The target is an HTH iclR-type domain-containing protein from Halobacteria.

Target sequence: MATKSKTMDDEPEGQVVLGLLGDHPKTKMLLALLTNPDRDYNLSDIARMADADRSTIHRHIDDLLEYGVIKKTRKAGNAWMYQIDKDNGAAEAFANFEWEAIKALGESRDGDE

Starting minibinder sequence: MSEEERIRRDARVFRRVLERSGFRLTPESVTEENVLKNPRARSILVFQSPEDIKRLIKALKELQ

Co-folded model of the target and the binder:
């Protein structure tokens, strides 16, 4: 491909999962937190990583907590920190889905992938 | 398709993921320790079995 866009700026898992499921804020939040699964983040960090404003993140954070795919880890000052819950089966299934989707797209586009 | 063919295919895909993340791919740099320091690699591998991780890393190293 002679004129393809910058590949270093494209997140493979972000493009594939969002292309399949849509770019809903909850999906972007999960993908952002999966990028560093061993770290926690405050809401401002999540908003920046998910490319969404803070009010949007605040509206959806309770849903993710309710299903247990993320957890509160600690309070830093007056703000909670959040992380993917690695012990949660739905979080695990979502991460596995992401990896399978990345593999399927790679195979589809290159034939020998 | 054989398991070996699947693992090589997965390794080629994983190589592109690592390249996009800025990981330098050489036979010397492709070790389990170095790969697992990379955040994209961790997000993909965090739920994979230790055996699957080892096979993937070995196949990735052989591609270099």
């Amino acid at each position: 491909m002679a004129t393809k866009s910058k590949t270093m700026d494209d997140e493979p898992e972000g493009q594939v999962v969002l292309g399949l499921l849509g770019d809903h804020p909850k999906t972007k939040m999960l993908l952002a937190l999966l990028t560093n699964p061993d770290r926690d983040y405050n809401l401002s960090d999540i908003a920046r990583m998910a490319d969404a404003d803070r009010s949007t993140i605040h509206r959806h954070i309770d849903d993710l907590l309710e299903y247990g795919v993320i957890k509160k880890t600690r309070k830093a000052g007056n703000a909670w920190m959040y992380q993917i819950d690695k012990d949660n089966g739905a979080a695990e299934a979502f991460a596995n889905f992401e990896w399978e989707a990345i593999k399927a797209l790679g195979e589809s586009r290159d034939g020998d992938e | 398709m054989s398991e070996e063919e699947r693992i090589r295919r997965d390794a080629r895909v994983f190589r592109r993921v690592l390249e996009r993340s800025g990981f330098r791919l050489t036979p010397e740099s492709v070790t389990e320790e170095n790969v697992l320091k990379n955040p994209r690699a961790r997000s993909i591998l965090v739920f994979q079995s230790p055996e699957d991780i080892k096979r993937l890393i070995k196949a990735l190293k052989e591609l270099q």

All structures and binding changes here are computed predictions, with no measurement to confirm them.

## Mutant 1: V13I

Binder Val13, in helix 1, rests against target Trp99, Ile102, Lys103 and Gly106. V13I gives a predicted gain and becomes the reference, the design on which further mutants are built. Ile13 touches the same residues, and binder Pro39 picks up target Thr35. The extra carbon probably fills this largely nonpolar patch more completely.

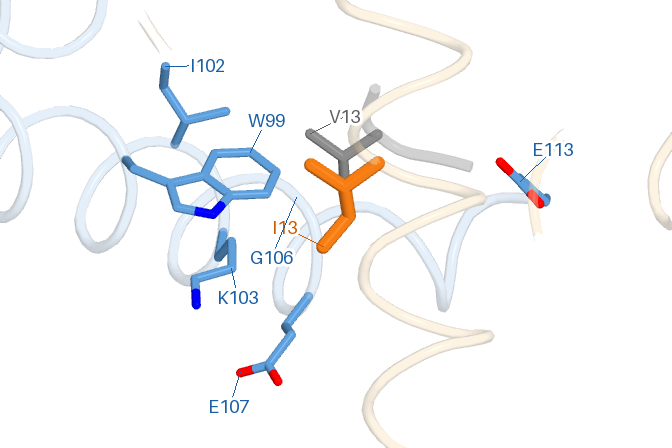
V13I, with the old side chain in gray, the new one in orange, and target residues including Trp99, Ile102 and Lys103 in blue. Each close-up shows one of several predicted models, with close polar atoms joined by dashes; the text goes by what most predictions agree on, which may be fewer bonds.

## Mutant 2: R42E/F47Y

Binder Arg42, in helix 3, touches target Pro37, while Phe47, in the following binder loop, lies against target Lys86, Ala91, Glu92 and Ala95. With R42E/F47Y, computed binding goes down. The complex cannot be modelled reliably. The charge reversal is a plausible cause, since it would put an acid near target Asp38, but neither replacement is tested alone.

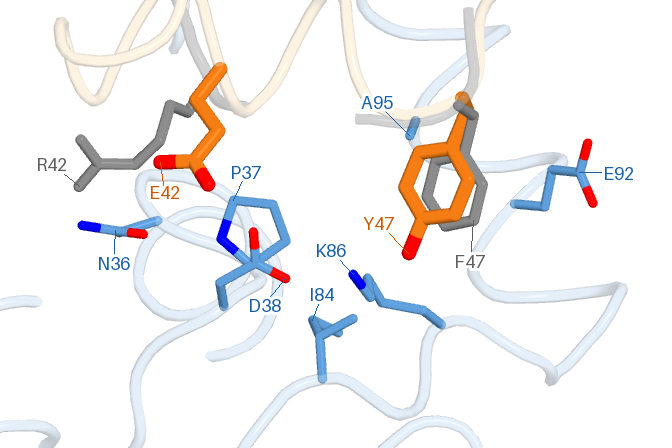
R42E/F47Y with target Pro37, Asp38, Lys86, Glu92 and Ala95.

## Mutant 3: F14H/V17G/F47L

In binder helix 1, Phe14 contacts target Trp99 and Val17 grazes target Ile102; binder Phe47 covers the target patch around Ala95. F14H/V17G/F47L is predicted to be strongly deleterious. No dependable binding mode emerges. All three replacements remove nonpolar surface, and glycine may also loosen the helix.

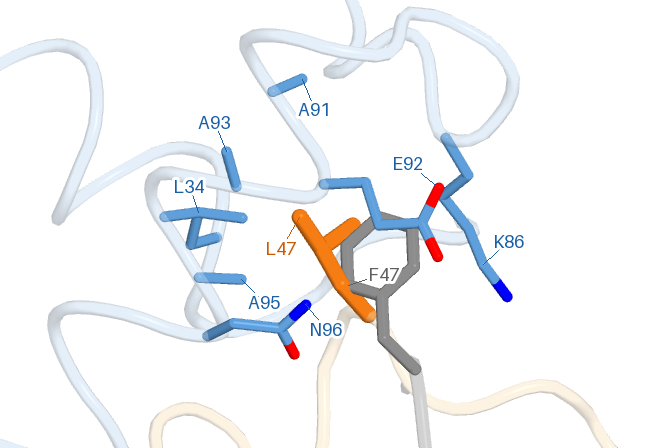
F47L with target Lys86, Ala91, Glu92 and Ala95.

## Mutant 4: E19R

E19R reverses the charge of binder Glu19, a helix 1 residue with no lasting target contact. It is expected to reduce affinity. Arg19 also stays clear of the target. Elsewhere, binder Arg20 gains a salt bridge to target Glu13 and binder Ser43 meets target Pro37, but binder Pro39, Arg42 and Phe47 lose target Thr35, Pro37 and Ala91, respectively. Binder Arg42 also ends up near the like charge of target Lys86. The effect appears indirect, with no evident mechanism.

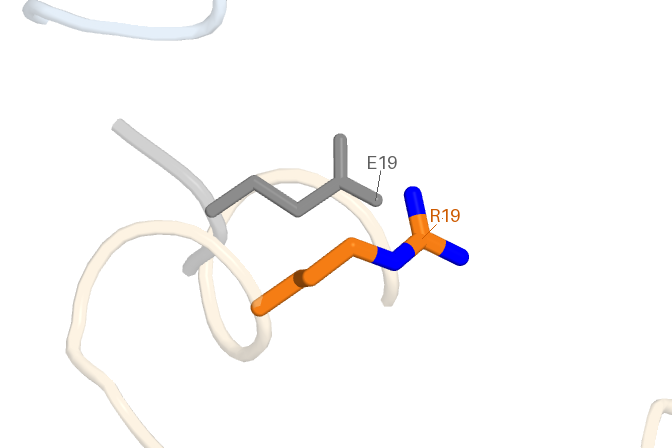
E19R, with no target residue near enough to be drawn.

## Mutant 5: S43I/Q48H

Binder Ser43, in helix 3, sits against target Leu34 and Thr35, and binder loop residue Gln48 hydrogen-bonds to target Asn96. S43I/Q48H brings a large predicted loss. The binder's placement becomes uncertain. Isoleucine may be too bulky for the space serine occupies, and histidine may not reproduce the glutamine's hydrogen bond.

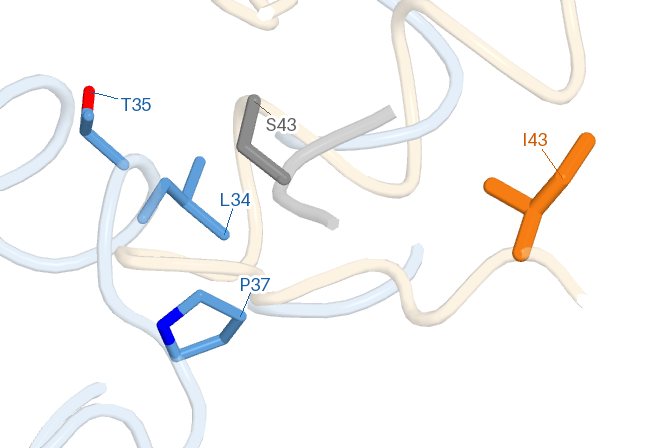
S43I overlaid on the reference pose, with target Leu34, Thr35 and Pro37.

## Mutant 6: R20S/R42Y/F47L

Binder Arg20, in helix 1, has no regular partner, whereas binder Arg42 touches target Pro37 and binder Phe47 spans target Lys86, Ala91, Glu92 and Ala95. Computed binding drops sharply with R20S/R42Y/F47L. There is no trustworthy structure to interpret. As in mutant 3, leucine may cover less surface than the ring it replaces, though losing two positive charges could matter too against this acidic target.

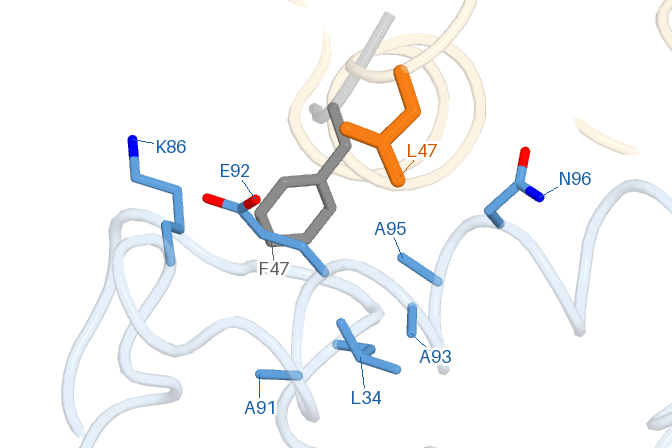
F47L beside target Leu34, Lys86, Glu92 and Ala95.

## Mutant 7: F14W/R40K

Binder Phe14 leans on target Trp99, and binder Arg40, in helix 3, forms a salt bridge with target Glu98. F14W/R40K is expected to reduce affinity greatly. Although both replacements keep their chemical class, the binder no longer docks convincingly. Tryptophan may crowd target Trp99, or the shorter lysine may pair less well with target Glu98.

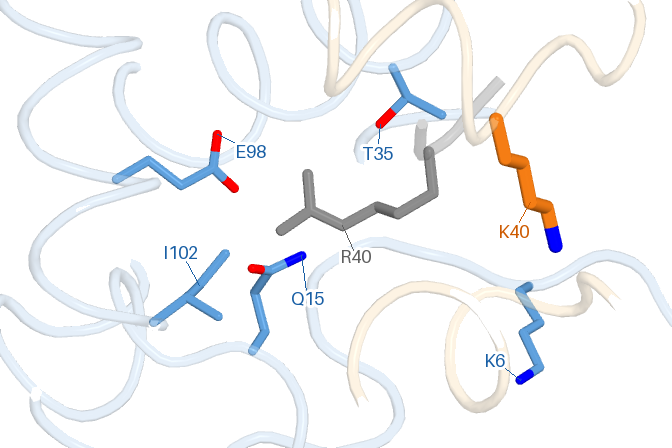
R40K overlaid on the reference pose, with target Thr35, Glu98 and Ile102.

## Mutant 8: D10F/R16H/F47K

In binder helix 1, Asp10 pairs with target Lys103, and Arg16 pairs with target Asp110 while hydrogen-bonding to the backbone of target Gly106. Binder Phe47 occupies its patch by target Lys86. D10F/R16H/F47K produces a large predicted loss. The new contacts cannot be assigned reliably, but both salt bridges are probably lost, and binder Lys47 would face a like charge in target Lys86.

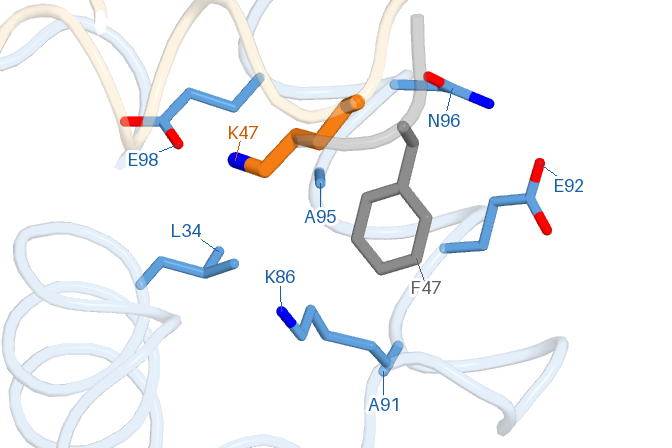
F47K overlaid on the reference pose, with target Lys86, Glu92 and Ala95.

## Mutant 9: F47Y/D52E

Binder Phe47 contacts target Lys86, Ala91, Glu92 and Ala95, while binder Asp52, in helix 4, makes no persistent contact. F47Y/D52E is predicted to be neutral, and the reference still carries only V13I. Tyr47 adds a hydrogen bond to the backbone of target Lys86 but leaves target Ala91. Binder Pro39 loses target Thr35, and binder Arg42 and Val46 lose target Pro37, which may offset the new bond.

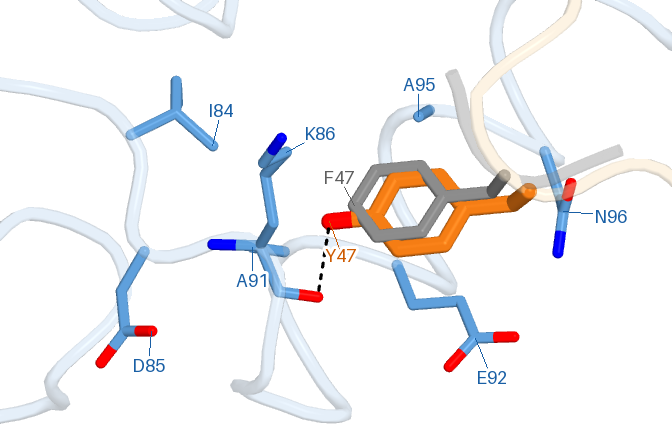
F47Y with target Lys86, Ala91, Glu92 and Ala95.

## Mutant 10: R9P/V46A

Binder Arg9, in helix 1, makes a salt bridge with target Glu107, and binder Val46, in helix 3, touches target Pro37 and Lys86. R9P/V46A is predicted to be deleterious. The modelled orientation is unreliable. Proline removes the charge and could distort the helix, while alanine may be too short to reach the valine's partners.

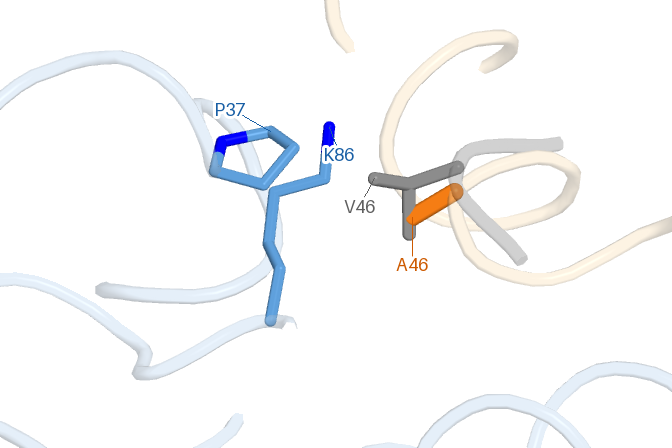
V46A with target Pro37 and Lys86.

## Mutant 11: I44P

Binder Ile44, in helix 3, joins binder Ile13 and Phe14 around target Trp99. With I44P, computed binding falls steeply. No well-defined complex results. Proline lacks a backbone amide hydrogen, so it probably disrupts a helix that presents several interface residues, besides giving up the isoleucine's nonpolar contact.

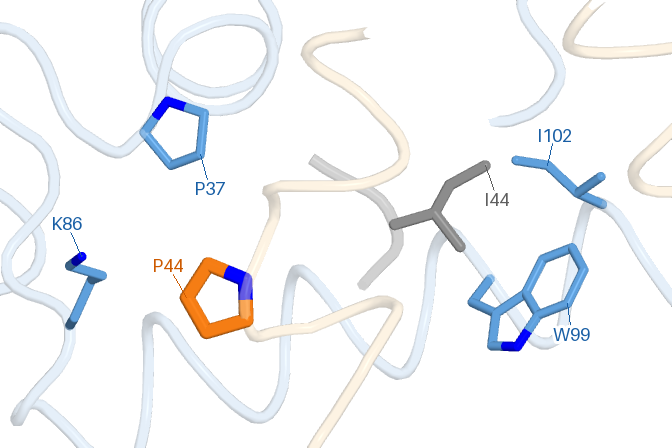
I44P overlaid on the reference pose, with target Trp99 and Ile102.

## Mutant 12: E19R/V46M/F47Y

Binder Glu19 has no stable partner, binder Val46 meets target Pro37 and Lys86, and binder Phe47 lies on target Lys86, Ala91, Glu92 and Ala95. E19R/V46M/F47Y yields a large predicted gain, and all three replacements join V13I in the reference.

Met46 keeps the valine's partners, Tyr47 hydrogen-bonds to the backbone of target Lys86 while resting on target Glu92 and Ala95, and Arg19 remains unengaged. Target Pro37 trades binder Arg42 for Ser43. Binder Asp10 loses its salt bridge to target Lys103, and binder Pro39 loses target Thr35.

The longer, flexible methionine may fit its site better and let the tyrosine's bond pay off. However, V46M is never tested alone, and the other two replacements brought no predicted benefit in mutants 4 and 9, so the credit belongs to the combination.

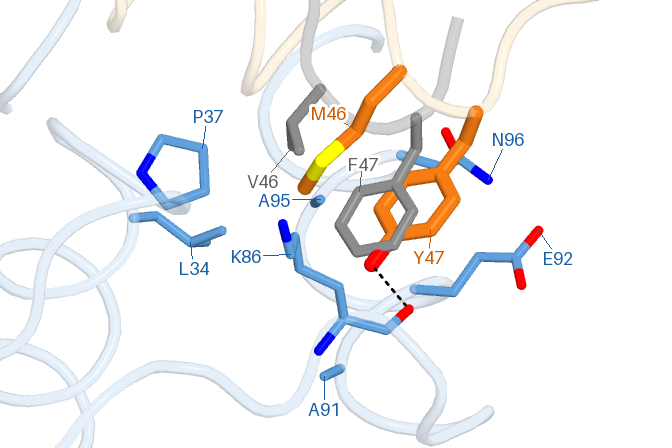
V46M/F47Y with target Pro37, Lys86, Glu92 and Ala95.

## Mutant 13: V17F/R19E/Y47F

Binder Val17 now touches target Glu13, binder Arg19 is free, and binder Tyr47 bonds to the backbone of target Lys86. V17F/R19E/Y47F is expected to reduce affinity substantially. Phe47 lies on target Lys86, Glu92 and Ala95 without the hydrogen bond, and Phe17 reaches target Glu13 and Ile102. Binder Arg40 and Ile44 gain contacts with target Thr35 and Glu98, respectively. The missing hydroxyl may outweigh these additions, although bulk at position 17 or the charge at 19 could contribute.

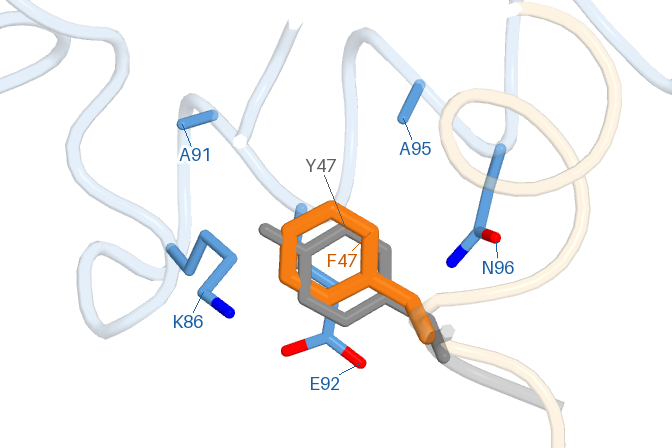
Y47F with target Lys86, Glu92 and Ala95.

## Mutant 14: P39K/Y47K/Q48L

Binder Pro39, early in helix 3, touches target Asn36, while binder Tyr47 and Gln48 hydrogen-bond to the target's Lys86 backbone and Asn96, respectively. P39K/Y47K/Q48L is predicted to be highly deleterious. The binder finds no clear position on the target. Leucine cannot make the glutamine's bond, and lysine is probably a poor substitute for the ring at 47, consistent with mutant 8.

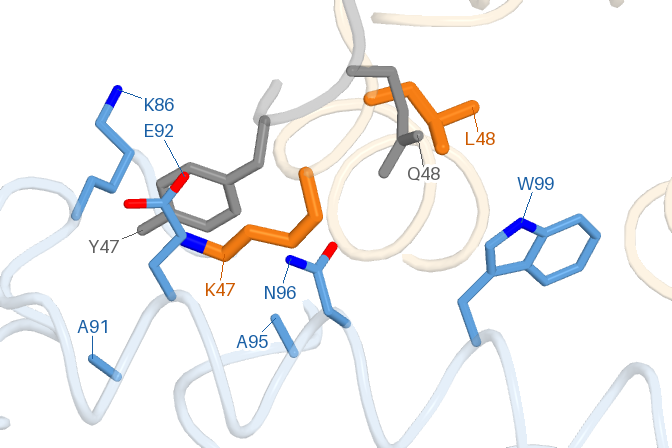
Y47K/Q48L with target Lys86, Glu92, Ala95 and Asn96.

## Mutant 15: M1R/R19P/R40Q

Neither the binder's terminal Met1 nor its Arg19 holds on to the target, whereas binder Arg40 pairs with target Glu98. M1R/R19P/R40Q causes a large predicted loss. Gln40 touches target Glu13 and Thr35 but forms no salt bridge; binder Ile44 gains target Glu13, and binder Pro39 loses target Asn36. The lost charge pair and a proline within helix 1 are both plausible causes.

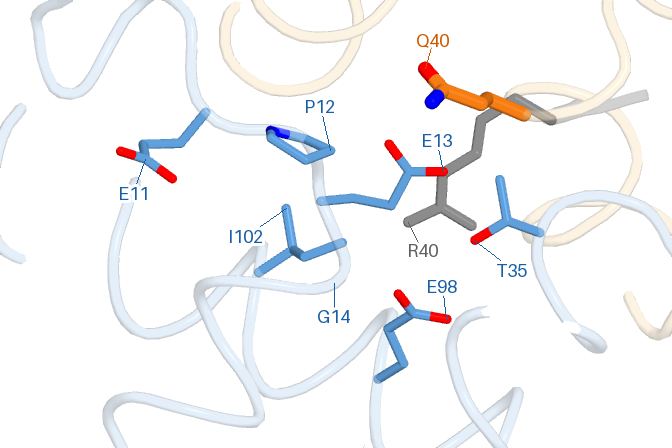
R40Q with target Glu13, Thr35 and Glu98.

## Mutant 16: R42Y/M46I

Binder Arg42 forms a salt bridge with target Asp38, close to target Lys86, and binder Met46 contacts target Pro37 and Lys86. Computed binding goes down with R42Y/M46I. Tyr42 touches target Pro37 and hydrogen-bonds to target Asp38, and Ile46 retains the methionine's partners. Binder Arg40 and Ser43 add target Glu13 and Thr35, respectively. A neutral hydrogen bond may not make up for the salt bridge, and branched isoleucine may fit less well than methionine.

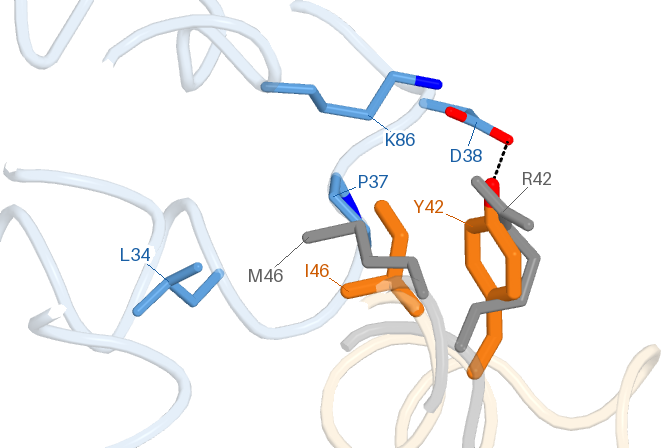
R42Y/M46I with target Pro37, Asp38 and Lys86.

## Mutant 17: A41G/R42K

Binder Ala41, in helix 3, has no consistent target contact, and its neighbor Arg42 pairs with target Asp38. A41G/R42K is expected to enhance affinity, and both replacements enter the reference. Lys42 keeps the salt bridge and now rests on target Pro37, though it remains near target Lys86. Gly41 stays unengaged, while binder Arg40 gains target Thr35 and binder Tyr47 settles against target Lys86. Helix 3 may seat more closely, but the two replacements' effects cannot be separated.

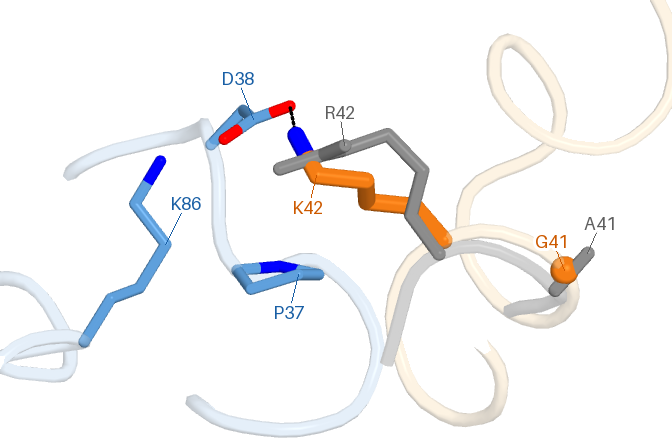
A41G/R42K with target Pro37, Asp38 and Lys86.

## Final design

Mutant 17 is the best design overall, with a large predicted gain over the start and a confidently modelled interface. It carries V13I/E19R/A41G/R42K/V46M/F47Y.

Final sequence: MSEEERIRRDARIFRRVLRRSGFRLTPESVTEENVLKNPRGKSILMYQSPEDIKRLIKALKELQ

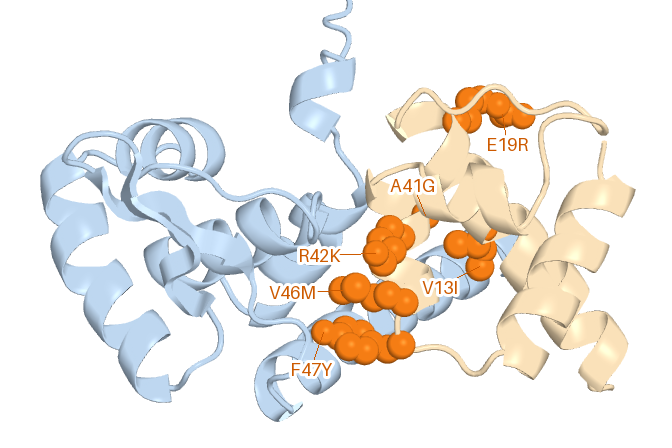
The final complex, with the target in pale blue, the binder in pale orange, and side chains that differ from the start as orange spheres.

## What the target wants

The predictions favor a nonpolar cluster around target Trp99, made of binder Ile13, Phe14 and Ile44. Isoleucine over valine at 13 is the only predicted gain traced to a single replacement. At a second patch, they favor binder Met46 against target Pro37 and Lys86, together with binder Tyr47, whose ring covers target Glu92 and Ala95 and whose hydroxyl can reach the backbone of target Lys86.

Around these patches, the favored designs meet target acids with positive side chains: binder Arg9 with target Glu107, binder Arg40 with target Glu98, and binder Lys42 with target Asp38. They also keep a small serine at binder position 43, by the backbone of target Leu34, and a glutamine at 48 to bond with target Asn96.

The predictions argue against introducing proline into the interface helices, most clearly at binder position 44. On the weaker evidence of combined replacements, they also disfavor leucine or lysine at 47, histidine or tryptophan at 14, bulk at 43, replacing Arg40, and losing the positive charge at 42. Context matters as well: binder Arg19 is predicted to be deleterious when introduced alone, yet it belongs to the most favored combination.